# A minibinder against a NIPSNAP family protein

The target, a NIPSNAP family protein from Planctomycetota: MGAIGLGLLMAAGAARAGAAAPKQVLELRLYTVEAGEKRQRLDEFLGKVAIPAWNRIGIRPVGVWEAADGKRADLYVLLPHASMEAFATSRQRLLADAEFQKAGEPFLTLPKSDPLYRRIESTLMLAFDDCPKVEDAVKDDTRLFQLRIYESHSLLKGQRKVEMFNTGGEIALFRQCGMQPVFFGEALAGTKIPNLTYMVVFKDEAAQKANWKKFVTSPEWKAISGKPIYKDTVSHITNIVLKPTACSQL

The starting 91-residue binder: DRDRDDRDYDRDDRDLDERMSRGGGFYSYTPRQLLRFLKRQARRLGATDRNGDMNLLALVESGEFNYAPYIVDLMHFSPEYAEEWERQKRR

Modelled complex:
Amino acid sequence: MGAIGLGLLMAAGAARAGAAAPKQVLELRLYTVEAGEKRQRLDEFLGKVAIPAWNRIGIRPVGVWEAADGKRADLYVLLPHASMEAFATSRQRLLADAEFQKAGEPFLTLPKSDPLYRRIESTLMLAFDDCPKVEDAVKDDTRLFQLRIYESHSLLKGQRKVEMFNTGGEIALFRQCGMQPVFFGEALAGTKIPNLTYMVVFKDEAAQKANWKKFVTSPEWKAISGKPIYKDTVSHITNIVLKPTACSQL
Amino acid sequence: DRDRDDRDYDRDDRDLDERMSRGGGFYSYTPRQLLRFLKRQARRLGATDRNGDMNLLALVESGEFNYAPYIVDLMHFSPEYAEEWERQKRR
């Protein structure tokens, strides 16, 4: 029966010539884990097993971050998927990967009394038009990432804030001010919906301060933020300053 | 009246202030919490005008802490603060 080959036909169909590259589907995970040996074991799993396997099934670059203040062991992990179909099939494709099975066995078979991590919490997002795929422009060892979550009080208000970032010109202004995008995503599923979540990267802490100051004092920001359609679009903000871990590809 | 107990509200504000003032951590806020934080910092730093109102530009220029992203956030929450920011820039 030739039904087994249908997956190859779907992959071929996704590669059709002439189509604009679609916006990535971004999976942002928070791994809750205890500090110390448990965190070190998770670091090993991510670096030696999971990231290589994710890369083999087309998920790259993978970002891994910890809190910059060193007060939490939890890890933020970004998985960019080429499409919703790629996301939906990724677990099955990962578990079918022979290298993942072999290298992962010591971690994936841990008992519930000694688990690899306590919990994963995820947000699934559609990338923005003006940052349709994850960007990796800042390579400095001192680089500092800033993750921000903007919740809105209604679907419409959330869409106005998304528009503000895109056609409203806010992302373009971020770039002009040196606030280099890593990703921007509108949450499709997860907690605190509706929200958009974004990450920018800076060369270091001094650049973070200088670039934000340039942004807020710019005449372009005055013009964007003064438009009535963009007012009253955010009800709650979360901010997290992050450093990449050793295995991070961002 | 327990609904009027400012102590519980003020305690939450103090915890938030400590996290936000450190700059390197995790924090989240409503518009009210952010505004109260910025007003307290302005008073502490003397970044106020002659009426005692918060001077947003003085906060950004203080150099003591990176206030610019918080000022941007305040503008996201409130059109009147976007207008106030422009007024202060022209002074």
């Amino acid at each position: 029966m030739g039904a087994i080959g249908l997956g190859l036909l779907m992959a071929a169909g996704a590669a059709r010539a002439g189509a604009a590259a679609p916006k990535q589907v971004l999976e942002l995970r928070l791994y809750t884990v205890e500090a110390g040996e448990k965190r070190q074991r998770l670091d090993e799993f991510l670096g030696k097993v999971a990231i290589p396997a994710w890369n083999r099934i087309g998920i790259r670059p993978v970002g891994v971050w910890e809190a910059a203040d060193g007060k939490r062991a939890d890890l933020y992990v970004l998985l960019p998927h080429a499409s919703m179909e790629a996301f939906a099939t990724s677990r099955q494709r990962l578990l079918a990967d022979a290298e993942f099975q072999k290298a992962g066995e010591p971690f994936l078979t841990l008992p519930k009394s000694d688990p690899l991590y306590r919990r994963i919490e995820s947000t699934l997002m559609l990338a923005f038009d003006d940052c349709p795929k994850v960007e990796d422009a800042v390579k400095d060892d001192t680089r500092l990432f800033q993750l921000r979550i903007y919740e809105s009080h209604s679907l419409l208000k959330g869409q106005r804030k998304v528009e503000m970032f895109n056609t409203g010109g806010e992302i373009a202004l971020f770039r002009q001010c040196g606030m280099q995008p890593v990703f921007f995503g509108e949450a499709l599923a997860g907690t605190k919906i509706p929200n958009l979540t974004y990450m920018v990267v800076f060369k270091d802490e001094a650049a973070q301060k200088a670039n934000w100051k340039k942004f807020v004092t710019s005449p372009e920001w005055k013009a964007i933020s003064g438009k009535p359609i963009y007012k009253d679009t955010v009800s709650h903000i979360t901010n997290i300053v992050l450093k990449p871990t050793a295995c991070s590809q961002l | 009246d327990r609904d009027r107990d400012d102590r519980d509200y003020d305690r939450d504000d103090r915890d938030l202030d400590e996290r936000m003032s450190r700059g390197g951590g995790f924090y989240s806020y409503t518009p009210r919490q952010l505004l109260r934080f910025l007003k307290r910092q302005a008073r502490r730093l003397g970044a106020t005008d002659r009426n005692g109102d918060m001077n947003l530009l003085a906060l950004v220029e203080s150099g003591e802490f990176n206030y610019a992203p918080y000022i941007v956030d305040l503008m996201h929450f409130s059109p009147e603060y976007a207008e106030e920011w422009e007024r202060q820039k022209r002074r």

The site had two parts. A target strand bearing I237 and N239 paired with the binder's short strand, near target R72. Binder helices 4 to 6 met a helical surface formed by target W212, F215, V216 and W221, bordered by lysines and R148.

All complexes described here were modeled, and all binding outcomes were predicted rather than measured. Each step edited the baseline, meaning the best binder so far.

## 1. E64→I/D73→P

When E64→I/D73→P was made, predicted binding went down. Binder loop position 64 had no steady target contact either way. In helix 5, proline gave up the aspartate's salt bridge to target R148 and hydrogen bond to Y150. That loss, perhaps with helix strain, was a plausible cause, though the edits were not separated.

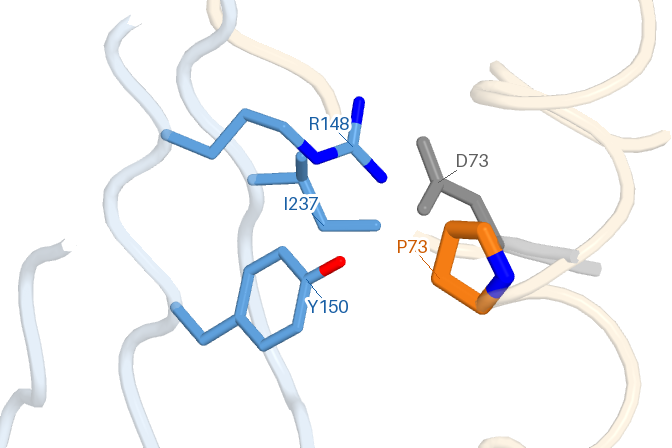
D73→P beside target R148, Y150 and I237, with the old side chain gray, the new one orange and target residues blue. Here and below, any dashes link polar atoms that lie close in one sampled model; the text counts only contacts that most of the models share.

## 2. F26→E

Predicted binding with F26→E improved greatly. The binder's loop phenylalanine had rested against target R72, T238 and I240. Glutamate still lay against the latter two, while forming a salt bridge with R72 and a hydrogen bond to target Y76. Its carboxylate probably satisfied polar partners that the ring could not. This became the baseline.

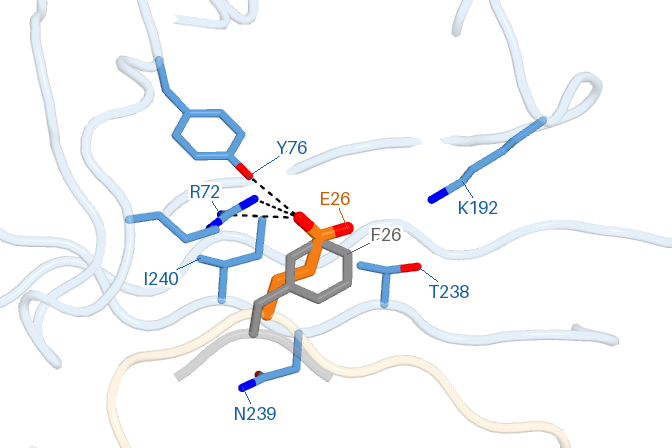
F26→E with target R72, Y76, T238 and I240.

## 3. Y27→V/S28→L

For Y27→V/S28→L, computed binding improved relative to the baseline. In the binder strand, valine kept the backbone hydrogen bond to target N239 but shed tyrosine's other contacts with it. Leucine exchanged serine's contacts with target T238 for packing on H236, and binder E26 gained a salt bridge to target K192. Valine's preference for strands and leucine's nonpolar surface may each have helped. Both edits were kept.

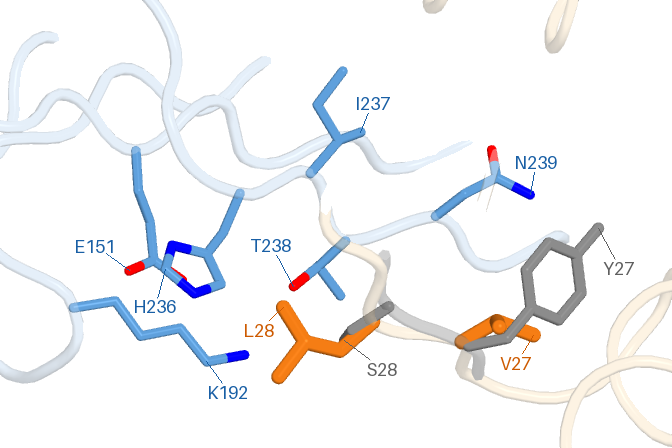
Y27→V/S28→L with target H236, T238 and N239.

## 4. E26→N/F77→M

The E26→N/F77→M substitutions sharply reduced predicted affinity. Asparagine still hydrogen-bonded to target Y76 but, being neutral, lost the salt bridges to R72 and K192. In binder helix 5, methionine touched target V234 and I237 without reaching S235 and H236 as the ring had. Either loss could have contributed.

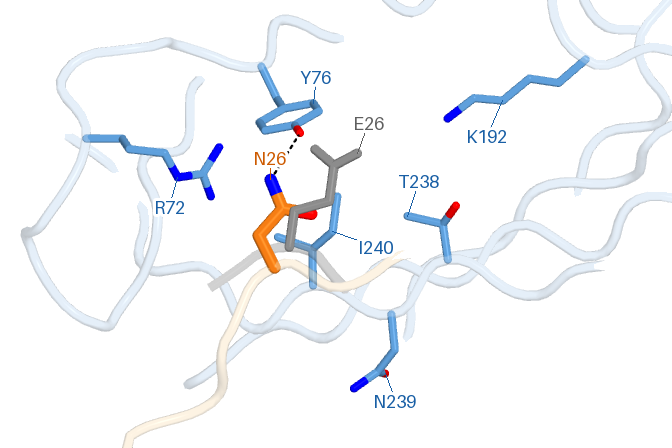
E26→N with target R72, Y76 and K192.

## 5. V60→L/V72→A

The binder carrying V60→L/V72→A roughly matched the baseline in modeled binding. In helix 4, leucine shifted contact from target K213 to V216. In helix 5, alanine lost target W212, retained F215, V216 and W221, and added a hydrogen bond from its backbone to W221. Gains and losses may have balanced, and the baseline stayed unchanged.

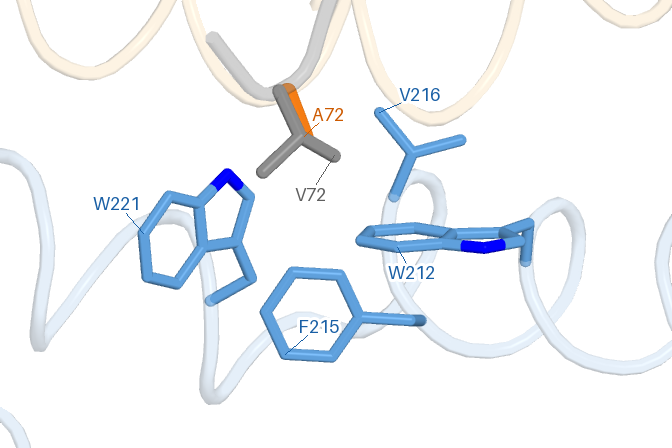
V72→A with target W212, F215, V216 and W221.

## 6. G25→W/P79→Q

With G25→W/P79→Q in place, predicted binding fell steeply. The loop glycine's backbone had hydrogen-bonded to target D69. Tryptophan instead spread over a patch including target A67, R72 and Y76, and neighboring binder E26 lost its salt bridge to R72. In helix 6, glutamine replaced proline's packing on target K231 with a hydrogen bond. The bulky indole may have disturbed the loop, although the pair left its share uncertain.

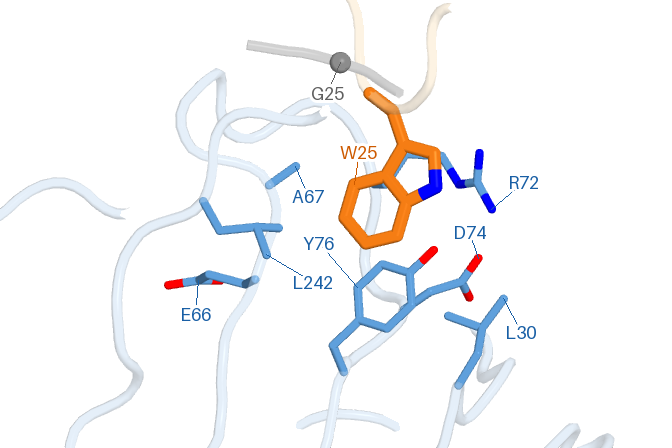
G25→W with target A67, R72, Y76 and L242.

## 7. K89→M

Modeled binding with K89→M worsened. The helix 6 lysine had only grazed target T217, whereas methionine packed against it, so the local contacts did not explain the decline. Farther away, binder E26 lost its salt bridge to target K192.

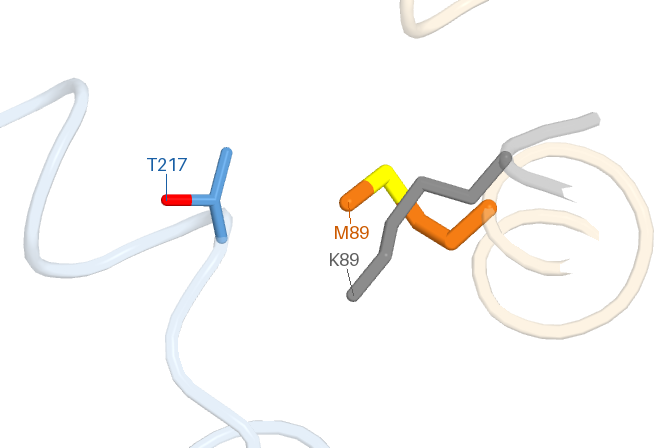
K89→M with target T217.

## 8. H76→Q

For H76→Q, predicted binding deteriorated against the baseline. The helix 5 histidine had nestled among target Y150, M164, F165 and W221, hydrogen-bonding to K161 and E170. Glutamine kept only the K161 bond and the W221 contact. This pocket apparently suited a ring that offered both a flat packing surface and polar atoms.

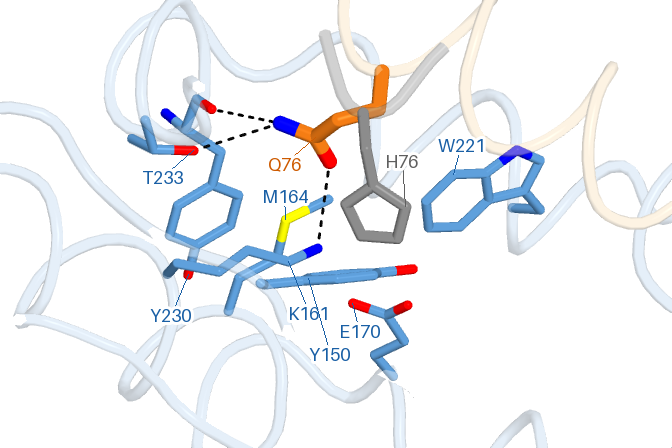
H76→Q with target Y150, K161, M164, E170 and W221.

## 9. V27→S/W85→M

The V27→S/W85→M pair greatly lowered computed affinity. Serine preserved the strand pairing with target N239 and added a hydrogen bond, but adjacent binder L28 left target H236. In helix 6, tryptophan had covered target V216 and T217, while methionine found no lasting contact. A less stable strand, the uncovered patch, or both could have been responsible.

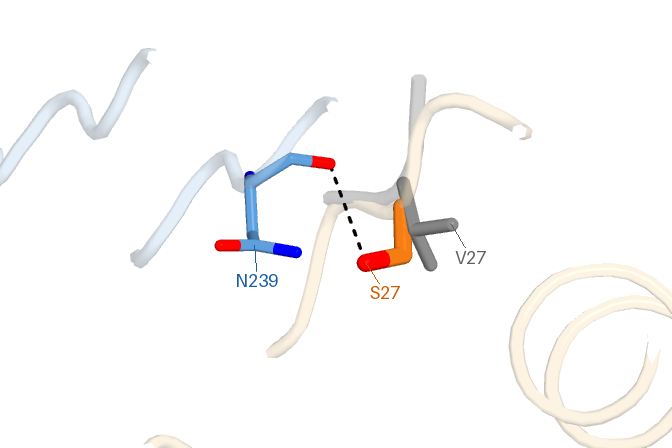
V27→S with target N239.

## 10. P69→E

The binder carrying P69→E underperformed the baseline in predicted binding. Glutamate, in helix 5, kept proline's contact with target W212 and added a salt bridge to R148 and hydrogen bonds to Q146 and N239. Binder D73, however, lost its hydrogen bond to target Y150. Stripping water from a second carboxylate near D73 may have cost more than the new bonds returned.

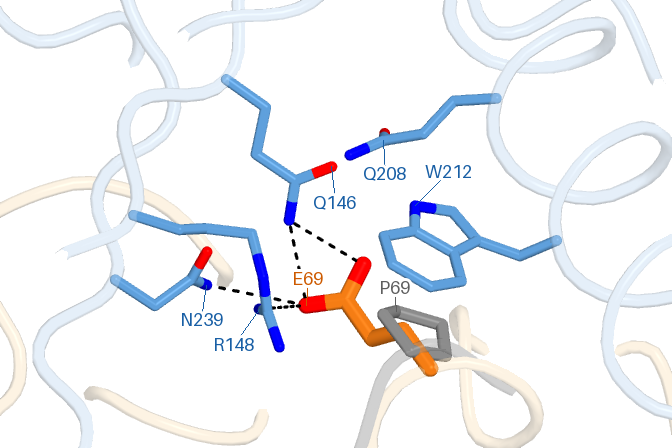
P69→E with target Q146, R148, W212 and N239.

## 11. E26→D

When E26→D was made, predicted binding dropped sharply. Aspartate carried the same charge yet kept only the contact with target I240, losing the R72 and K192 salt bridges, the Y76 hydrogen bond and the T238 packing. Shorter by one methylene, it probably could not deliver its carboxylate to those partners.

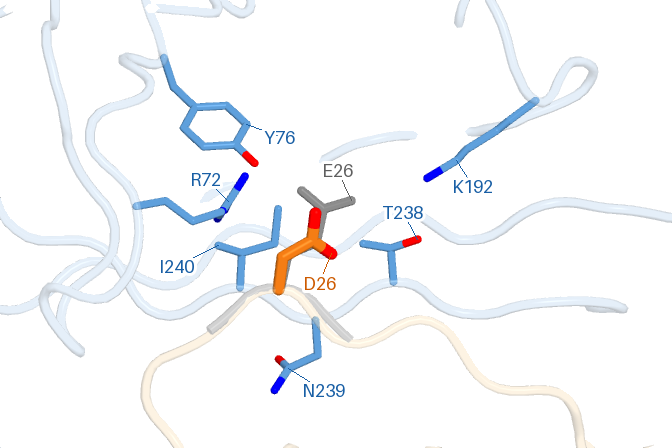
E26→D with target R72, Y76, K192 and I240.

## 12. E26→I/A82→N

Computed binding with E26→I/A82→N worsened. Isoleucine lay against target R72 and I240 but could form none of glutamate's polar bonds. In helix 6, asparagine hydrogen-bonded to target S225, which alanine had scarcely reached. Any benefit from that bond seemingly failed to offset the losses in the binder loop.

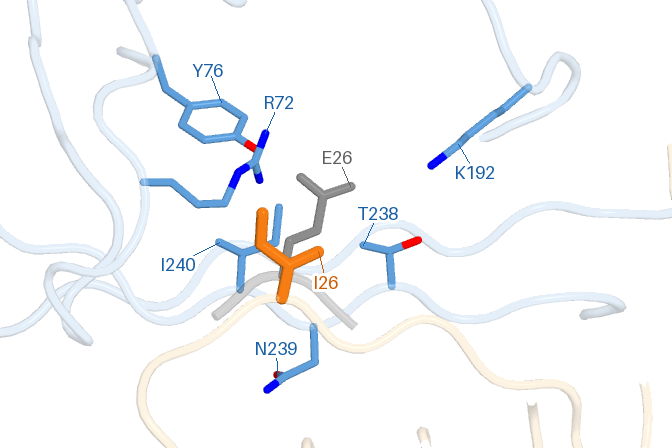
E26→I with target R72, Y76 and I240.

## 13. P69→V/V72→A

For P69→V/V72→A, modeled binding remained about level with the baseline. Valine met target W212 as proline had, suggesting that another compact nonpolar residue could serve there. Alanine again traded its W212 contact for a backbone hydrogen bond to target W221. The pair was not adopted.

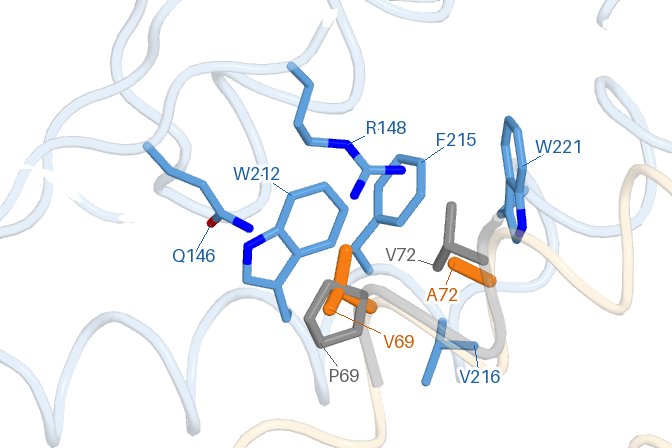
P69→V/V72→A with target W212, F215, V216 and W221.

## 14. V60→Y/W85→M

The V60→Y/W85→M substitutions reduced predicted affinity. Tyrosine extended beyond valine's partner, target K213, onto V216 and T217. Methionine retained V216 but lost tryptophan's contact with T217. A ring arriving from helix 4 evidently did not make up for removing one from helix 6, though neither edit was tested alone.

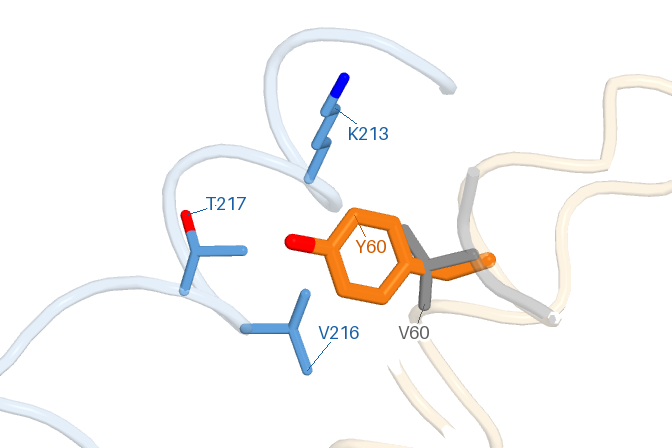
V60→Y with target K213, V216 and T217.

## 15. T30→R/V60→F

The binder carrying T30→R/V60→F fell short of the baseline in computed binding. The loop arginine leaned on target H236, which threonine had only brushed, and phenylalanine spanned target K213, V216 and T217. Meanwhile binder E61 lost its salt bridge to K213, and binder W85 its contact with T217. The ring may have crowded these neighbors, but a cost from arginine could not be excluded.

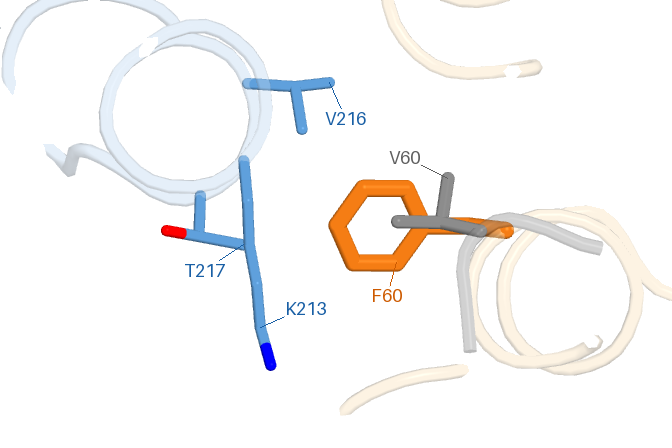
V60→F with target K213, V216 and T217.

## 16. V72→A/W85→F

With V72→A/W85→F in place, predicted binding went up. Alanine once more let go of target W212 and hydrogen-bonded through its backbone to W221, while phenylalanine covered target V216 and T217 as tryptophan had. Since V72→A had appeared in two neutral pairs, the smaller ring may have helped, alone or together with alanine, but the contacts did not settle this. Both edits were kept.

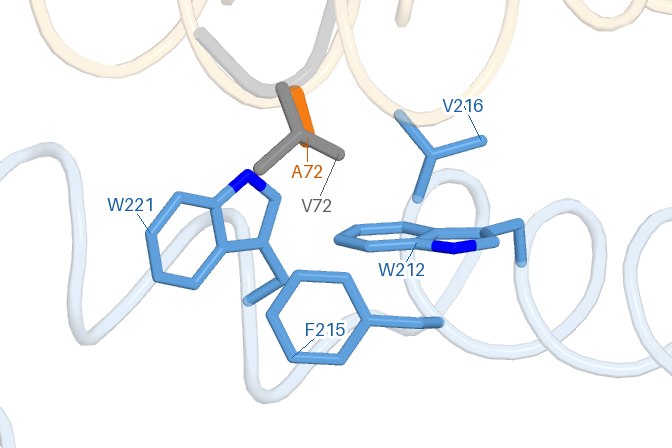
V72→A with target W212, F215, V216 and W221.

## The resulting binder

The best design came from step 16 and carried F26→E/Y27→V/S28→L/V72→A/W85→F. It was predicted to bind far better than the start, with a confidently modeled interface.

Its sequence: DRDRDDRDYDRDDRDLDERMSRGGGEVLYTPRQLLRFLKRQARRLGATDRNGDMNLLALVESGEFNYAPYIADLMHFSPEYAEEFERQKRR

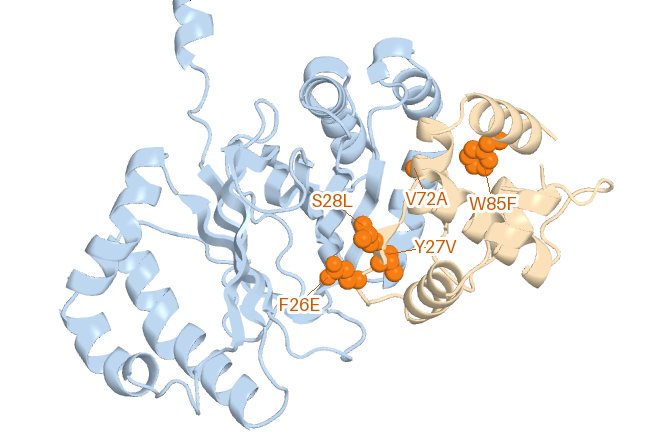
The final complex, with the target pale blue, the binder pale orange and side chains differing from the start as orange spheres.

## What the target wants from a binder

The predictions most clearly favored glutamate at binder position 26, with the charge and reach to engage target R72 and Y76. Beside it, they favored valine and leucine together at 27 and 28, in a strand paired with target N239 and I237.

In binder helix 5, the preferred design placed compact nonpolar residues at 69 and 72 against the target's aromatic surface, aspartate at 73 by target R148 and Y150, and histidine at 76 in the partly polar pocket. In helix 6, it kept an aromatic ring at 85 over target V216 and T217, and lysine rather than methionine at 89.

The predictions argued against shortening or neutralizing binder E26, and against glutamate at 69 or glutamine at 76. On the weaker evidence of paired edits, they also disfavored tryptophan at 25, aromatic rings at 60, proline at 73 and methionine at 85. Added contacts often failed to improve predicted binding when established polar bonds were lost along the way.